# Designing a minibinder for ribosomal protein bS6

The target is small ribosomal subunit protein bS6 from Aquifex aeolicus.

Target sequence: MRHYKTLRYYETVFAVKPTLSEEEMKKKFEQVKEFIKQKGGEILYEEDWGMRQLAYPIQKFNNARYFLVQFKTENPQLPNELDFQLKIDEDVIRWLNFQIKESEVKKNAQ

Starting binder: GEVSDEETRRLIARVRASGDSSPKSLHSVIAFFRRMPNPELRAEAKSVLQSLIAADPEHADMFEAMLAAAQ

Predicted structure:
């Protein structure tokens, strides 16, 4: 059917419950990035936004640790697969996936 | 790349007129906000974004975090 694959860019933000240790937080972020890679994504940029106070409780938590990852992929199903993976992860309490333009991918500082 | 002041003023005017607080719209405006070099226009856009984020309390935590990280 397809003669070529379309390259698309995405940004995922997800929040992890605050009860994980620093080591567990790092492992969680690595697990999400590894899932993206296993499904045909290439990580372009990542940020750890740290622990943030929530405006209202989510699952009775008053804060959460937020992560950003930007990736590109030729796999059109990756956003849906990632959404499902984050949905079933008991440590992930919020997430959003967005398609972005290549120009919106952040670049490393200086 | 950075966006011009004129593009920025047009975006702010459009966002104010629509009042669109949907997650896709908010994300798009925040992505644009990251590229605004003019601090006075950034302050104006931030004020508009804060109002729109408040109109969608279900996602406010996510967009507040994204806006804070873009500053």
């Amino acid at each position: 059917m397809r003669h070529y694959k379309t390259l698309r860019y995405y940004e995922t933000v997800f929040a992890v419950k605050p009860t994980l240790s620093e080591e567990e937080m790092k492992k969680k972020f690595e697990q999400v990035k590894e899932f993206i890679k296993q499904k045909g994504g290439e990580i372009l940029y990542e940020e750890d936004w740290g622990m943030r106070q929530l405006a209202y409780p989510i699952q009775k938590f008053n804060n959460a640790r937020y992560f950003l990852v930007q990736f590109k992929t030729e796999n059109p199903q990756l956003p849906n697969e990632l959404d499902f993976q984050l949905k079933i992860d008991e440590d992930v309490i919020r997430w959003l996936n967005f398609q972005i333009k290549e120009s919106e991918v952040k670049k490393n500082a200086q | 790349g950075e966006v011009s002041d004129e593009e920025t003023r047009r975006l702010i005017a459009r966002v104010r007129a629509s009042g669109d607080s949907s997650p896709k719209s908010l994300h798009s405006v925040i992505a644009f906000f990251r590229r605004m070099p003019n601090p006075e226009l950034r302050a104006e856009a931030k004020s508009v974004l804060q109002s729109l984020i408040a109109a969608d309390p279900e996602h406010a935590d996510m967009f507040e975090a994204m806006l804070a990280a873009a500053q």

All structures and outcomes here are computed, not measured, so experiments might tell a different story.

## The binder's loop and helix 4

Taking the starting binder as the template, our running best, what does the loop swap E58W do?

Prediction: The mutant underperforms in silico. Tryptophan keeps the backbone hydrogen bond to target Arg94 and adds contacts with target Tyr56. However, binder Met62 loses touch with target Arg94 and Trp95, which may outweigh the gains.

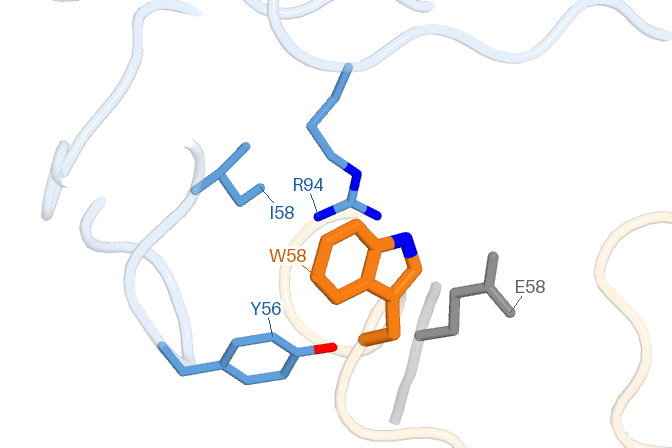
E58W, with the old side chain in gray, the new one in orange, and target Tyr56, Ile58 and Arg94 in blue. These views use one predicted model apiece and draw its polar contacts as dashes; a bond that most other predictions lack is treated as absent in the text.

What about E58D, which shortens the side chain and keeps its charge?

Prediction: The modelled interaction is essentially unchanged, and the template stays. The hydrogen bond to target Arg94 survives, as is reasonable for a bond involving backbone atoms.

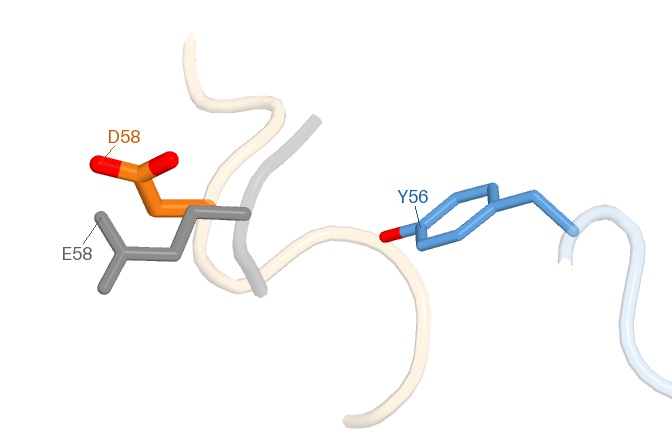
E58D, shown with target Tyr56.

How do D61E and A65W fare together in helix 4?

Prediction: The pair is expected to hurt. In the template, binder Asp61 hydrogen-bonds to target Tyr66 and forms a salt bridge with target Arg94, while binder Ala65 nestles against target Trp49, Arg52 and Tyr66. The mutant cannot be placed reliably. Larger side chains may crowd this patch, but neither swap can be singled out.

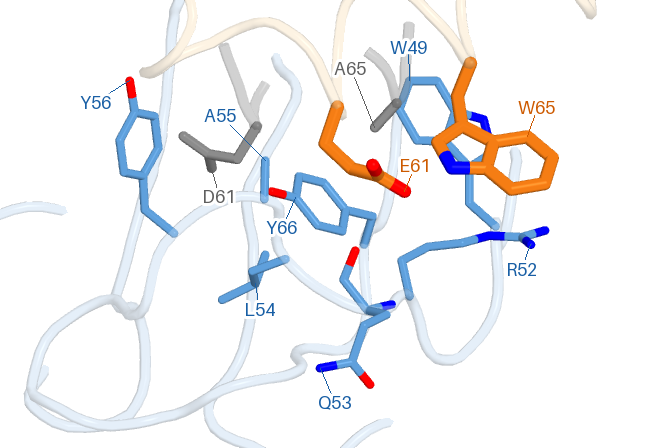
D61E and A65W among target Trp49, Arg52, Leu54 and Tyr66.

Farther along that helix, what comes of adding a negative charge with A68E?

Prediction: The mutant performs about like the template and is not kept. Binder Ala68 only grazes target Arg52, whereas glutamate lies against it and forms a salt bridge. Such pairs often yield little when water competes for both charges, which may apply here.

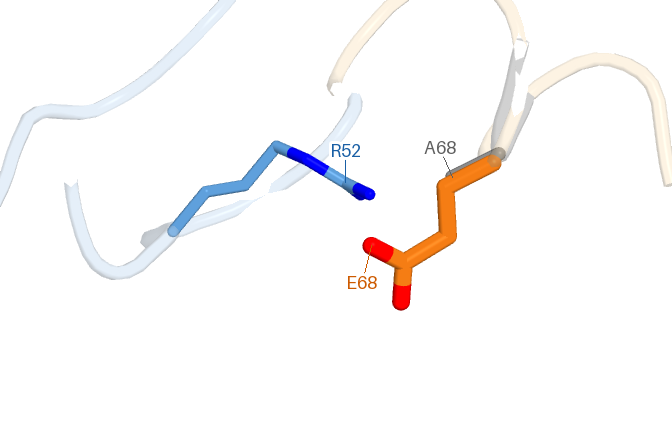
A68E beside target Arg52.

## Helices 2 and 4 against the target's strands

Suppose R34H in helix 2 is combined with F63W in helix 4. What follows?

Prediction: The modelled interaction gets weaker. The template's Arg34 forms a salt bridge with target Glu11, and its Phe63 rests on target Leu96 and Phe98. The mutant's position is uncertain, so lost charge and added bulk are both only possible causes.

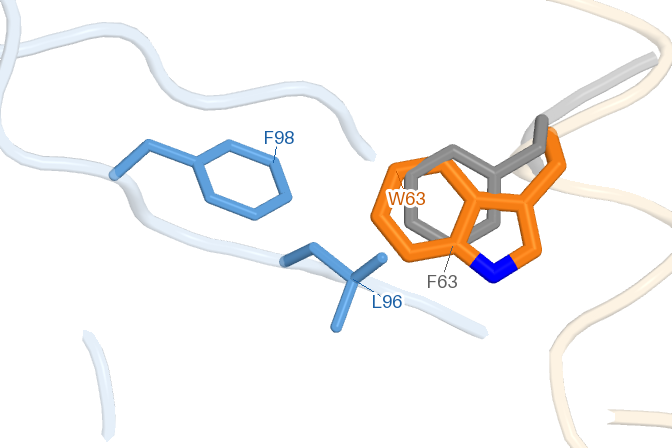
F63W with target Leu96 and Phe98.

And if position 34 changes alone, through R34F?

Prediction: This mutant underperforms in silico. The salt bridge to target Glu11 disappears, phenylalanine finds no lasting partner, and binder Ala31 parts from target Glu104. A long, charged side chain seems better suited to these polar surroundings.

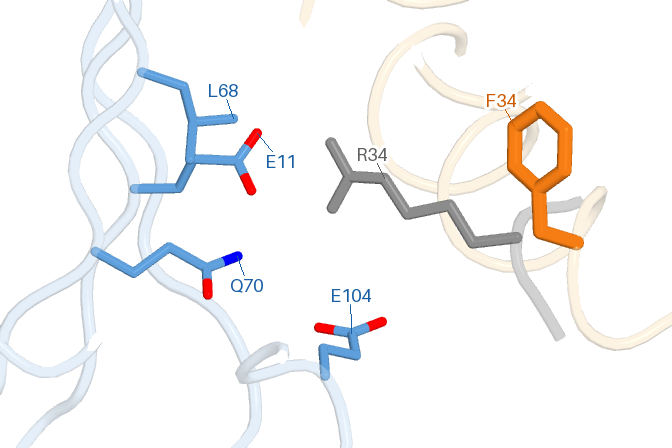
R34F near target Glu11, Leu68, Gln70 and Glu104.

What happens with a new phenylalanine on each helix, H27F and M66F?

Prediction: The modelled interaction gets much weaker. In the template, binder His27 hydrogen-bonds to target Glu11 and touches Phe98, while binder Met66 fits against target Val13, Trp49 and Phe98. Phenylalanine offers neither histidine's hydrogen bond nor methionine's flexibility. Either could matter, but no dependable arrangement emerges to settle it.

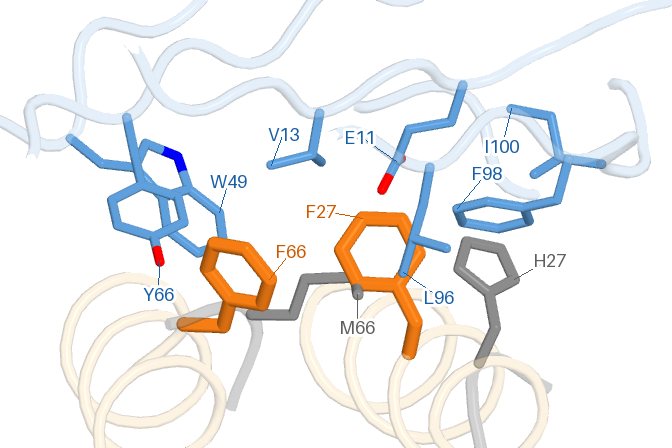
H27F and M66F with target Glu11, Val13, Trp49 and Phe98.

## Around binder positions 62 and 65

Where does A43E in helix 3, paired with M62I in helix 4, take the design?

Prediction: The mutant slightly outperforms the template in silico and replaces it. Position 43 has no stable contact with the target before or after. Like methionine, Ile62 touches target Val13, Arg94, Trp95 and Leu96; it gives up target Tyr66, which binder Asp61 now leans on. A branched hydrophobic group may suit this patch, though the small gain belongs to both swaps jointly.

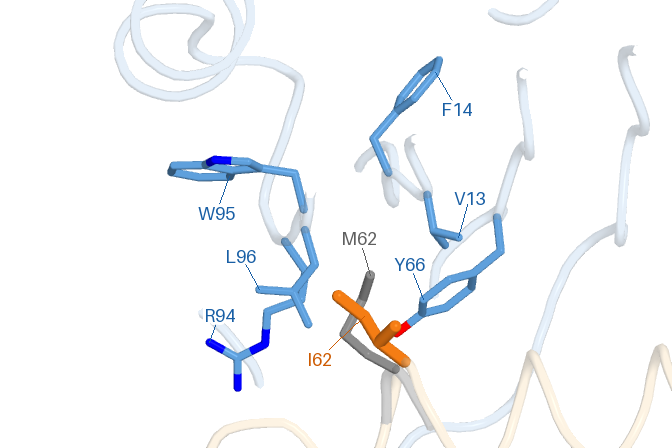
M62I amid target Val13, Tyr66, Arg94, Trp95 and Leu96.

On this new template, what is the effect of A65F?

Prediction: The swap is expected to hurt. Phenylalanine still meets target Trp49 and Arg52 but loses alanine's contact with Tyr66, and binder Asp61 sits less snugly against target Tyr66 and Arg94. The ring may keep the helix from settling closely.

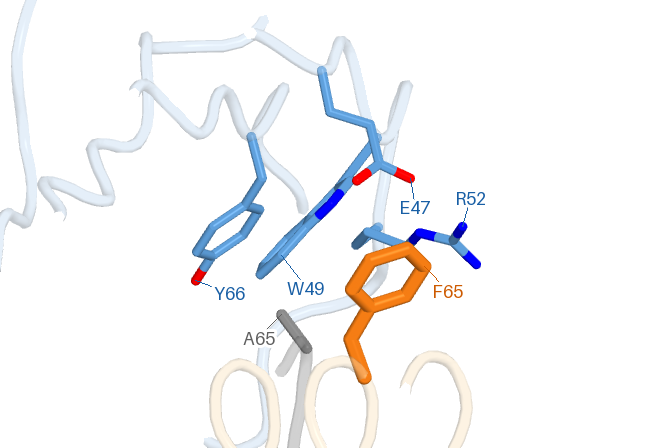
A65F with target Glu47, Trp49, Arg52 and Tyr66.

How does the interface respond to I62D together with E64Y?

Prediction: The mutant underperforms badly in silico, with no trustworthy placement. The template's Ile62 lies on a largely hydrophobic patch, whereas its Glu64 merely brushes target Arg52. Burying aspartate's charge beside target Val13 and Leu96 is a plausible cost, although the tyrosine may contribute.

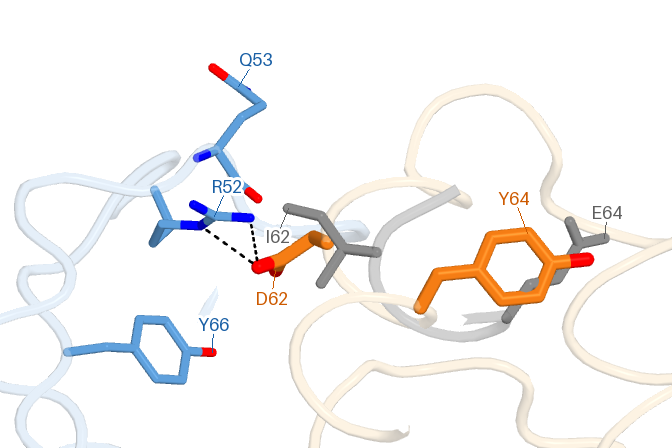
I62D and E64Y near target Arg52, Gln53 and Tyr66, with the old binder laid onto the new pose.

## Helix 2 and its surroundings

What would an aliphatic side chain do at position 34, as in R34L?

Prediction: It is expected to hurt greatly. In the current template, binder Arg34 lies against target Lys106 despite their like charges. Leucine removes that repulsion, yet the mutant's binding geometry becomes uncertain. The contacts do not explain so large a loss.

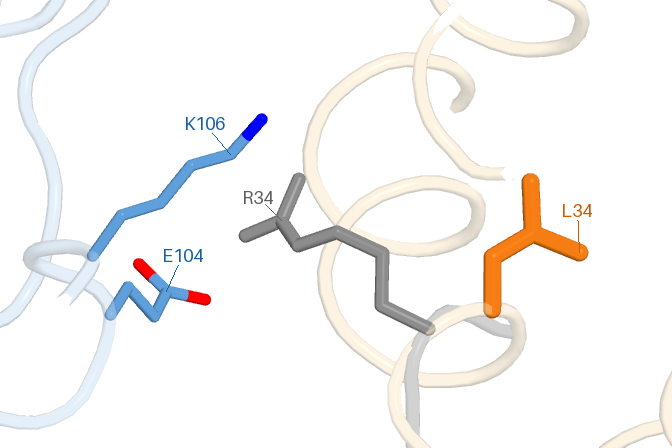
R34L with target Glu104 and Lys106.

What do you expect from S21P in a loop, along with A31L in helix 2?

Prediction: The modelled interaction gets much stronger, and this mutant becomes the template. Where Ala31 hardly reaches target Glu104, leucine presses against both Glu104 and Ile100, plausibly adding hydrophobic burial. Position 21 has no steady target partner either way, but proline could stiffen its loop. The two contributions are not separated here.

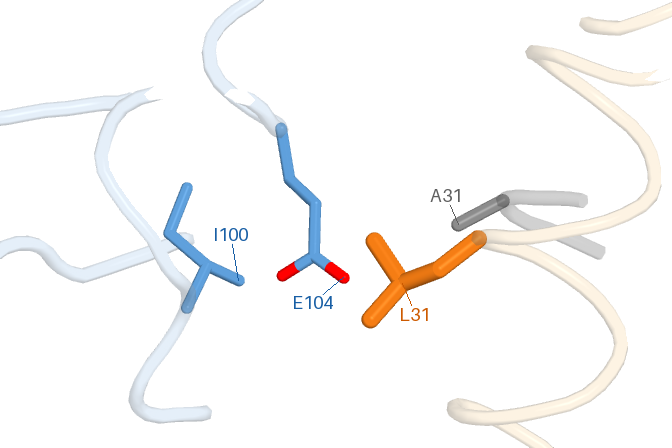
A31L beside target Ile100 and Glu104.

What if two side chains are trimmed, with L31V and E58D?

Prediction: The mutant underperforms in silico. Val31 touches target Glu104 but no longer Ile100, while Asp58 retains the backbone hydrogen bond to target Arg94. Since E58D alone is neutral on the starting binder, valine's shorter reach is the likelier cause.

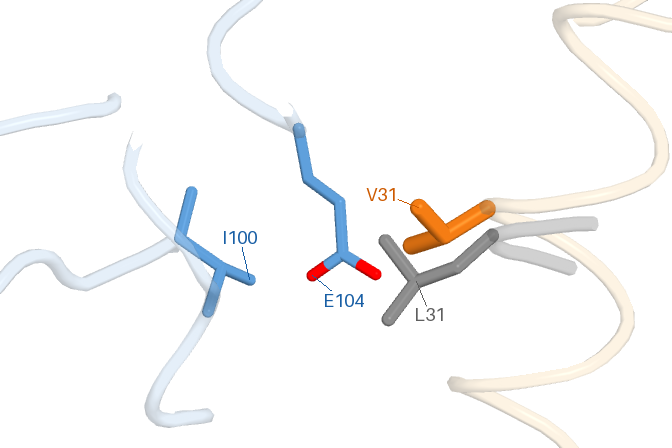
L31V with target Ile100 and Glu104.

Does it matter if helix 2 gains a polar residue through L26Q?

Prediction: The swap is expected to help, and it joins the template. Neither leucine nor glutamine engages the target steadily, but elsewhere binder Gly1 gains a hydrogen bond to target Ser103, backbone to backbone. The benefit appears indirect, and its mechanism is unclear.

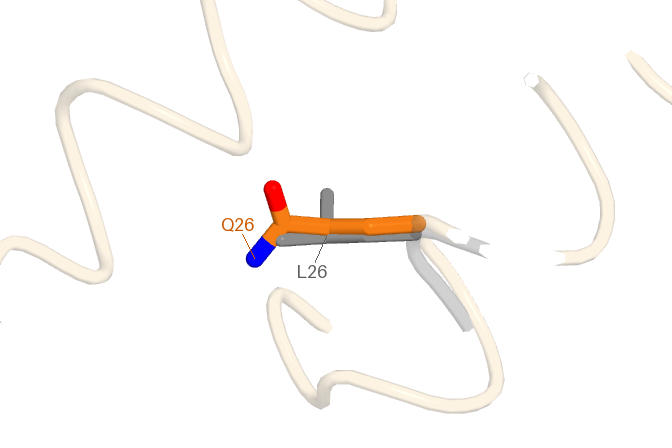
L26Q, with no target residue near enough to be drawn.

How do H27Y and R35S play out on the same helix?

Prediction: The modelled interaction gets far weaker. Tyr27 keeps the hydrogen bond to target Glu11 and reaches target Ile100, but binder Leu31 loses its own contact there. Serine also forfeits Arg35's salt bridge to target Glu104. Competition for space and the missing charge could both contribute.

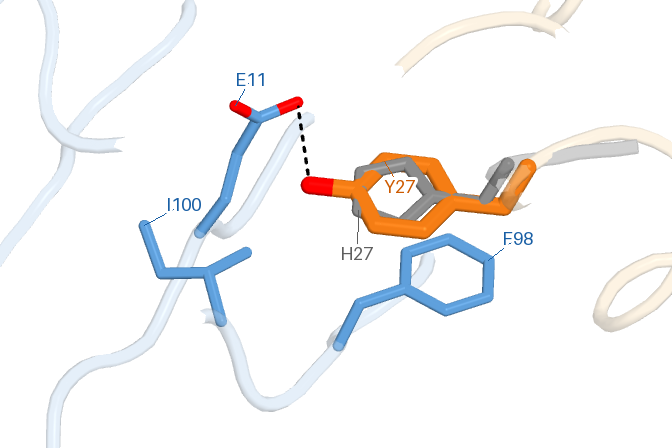
H27Y with target Glu11, Phe98 and Ile100.

What does a polar ring bring to position 31 in L31H?

Prediction: This swap is expected to hurt. His31 hydrogen-bonds to target Glu11 and still touches Glu104, but leaves Ile100. Meanwhile, binder Arg34 loses the salt bridge it makes with target Glu11 in this template. The new bond apparently fails to repay those losses.

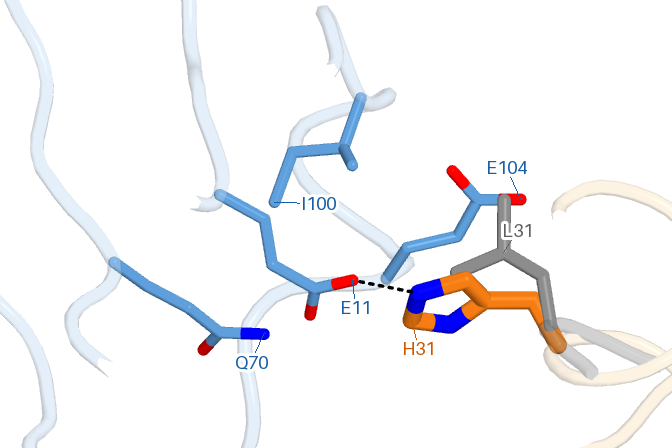
L31H among target Glu11, Gln70, Ile100 and Glu104.

## Binder positions 27, 31 and 65

What results from combining H27Y with A65F?

Prediction: In silico, the mutant underperforms by a wide margin. Both rings add contacts, Tyr27 with target Ile100 and Phe65 with target Leu54, yet binder Ile62 separates from target Val13 and binder Gly1 loses its backbone bond. Extra bulk may disturb the existing fit, consistent with A65F alone.

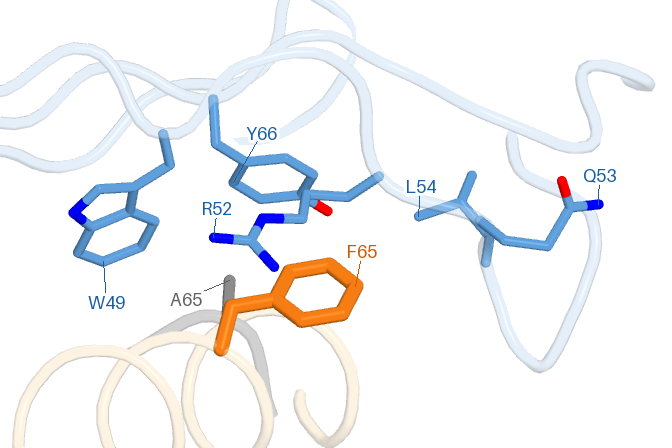
A65F with target Trp49, Arg52, Leu54 and Tyr66.

How about L31K alongside A65V?

Prediction: The modelled interaction weakens. Lys31 forms a salt bridge with target Glu104 but gives up Ile100, while Val65 keeps alanine's target partners. The lost hydrophobic contact may be responsible, though valine is also less comfortable in a helix than alanine.

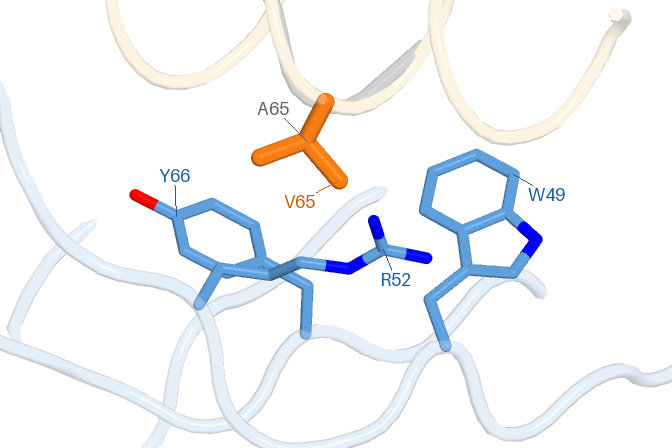
A65V against target Trp49, Arg52 and Tyr66.

And when L31K is paired with H27F?

Prediction: This mutant underperforms in silico. Lys31 again trades target Ile100 for the salt bridge to Glu104. Phe27 touches target Glu11, Phe98 and Ile100 but cannot make histidine's hydrogen bond, so either swap could carry a cost.

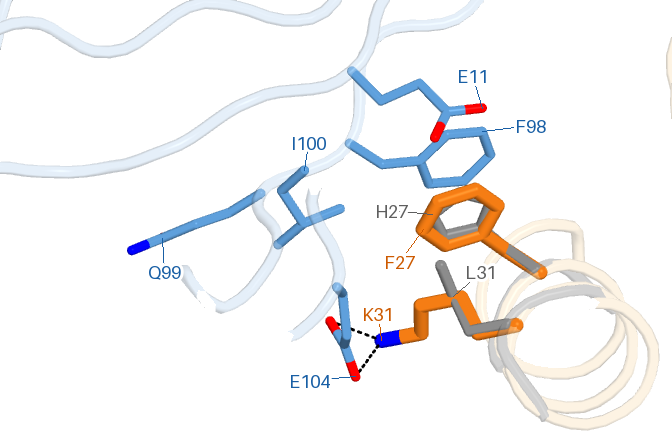
H27F and L31K with target Glu11, Phe98, Ile100 and Glu104.

## The whole interface

The best design carries S21P, L26Q, A31L, A43E and M62I. It far outperforms the starting binder in silico, and its interface is predicted with confidence.

Final binder: GEVSDEETRRLIARVRASGDPSPKSQHSVILFFRRMPNPELREEAKSVLQSLIAADPEHADIFEAMLAAAQ

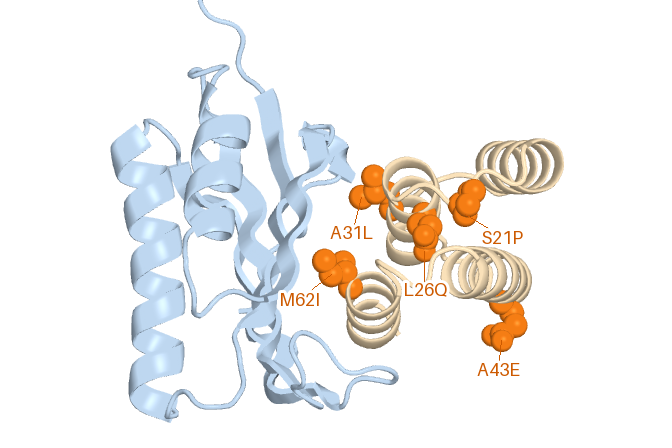
The final complex, with the target pale blue, the binder pale orange, and side chains that differ from the start as orange spheres.

On helix 4, the predictions favor hydrophobic Ile62, Phe63 and Met66 over the target's Val13, Trp49, Leu96 and Phe98. Beside them, they favor a small alanine at binder position 65 and an aspartate at 61 to engage target Tyr66 and Arg94.

On helix 2, they favor a leucine at 31 that reaches target Ile100, a contact lost by every replacement for that leucine. Polar partners surround it: binder His27 and Arg34 for target Glu11, and binder Arg35 for target Glu104. Away from direct contact, glutamine is preferred to leucine at 26.

They argue against hydrophobic replacements at binder position 34 and bulky rings at 65. On the evidence of paired swaps only, they also discourage a negative charge at 62 and larger rings at 27. Against this target, a new contact is most likely to help in the model when it leaves the existing fit intact.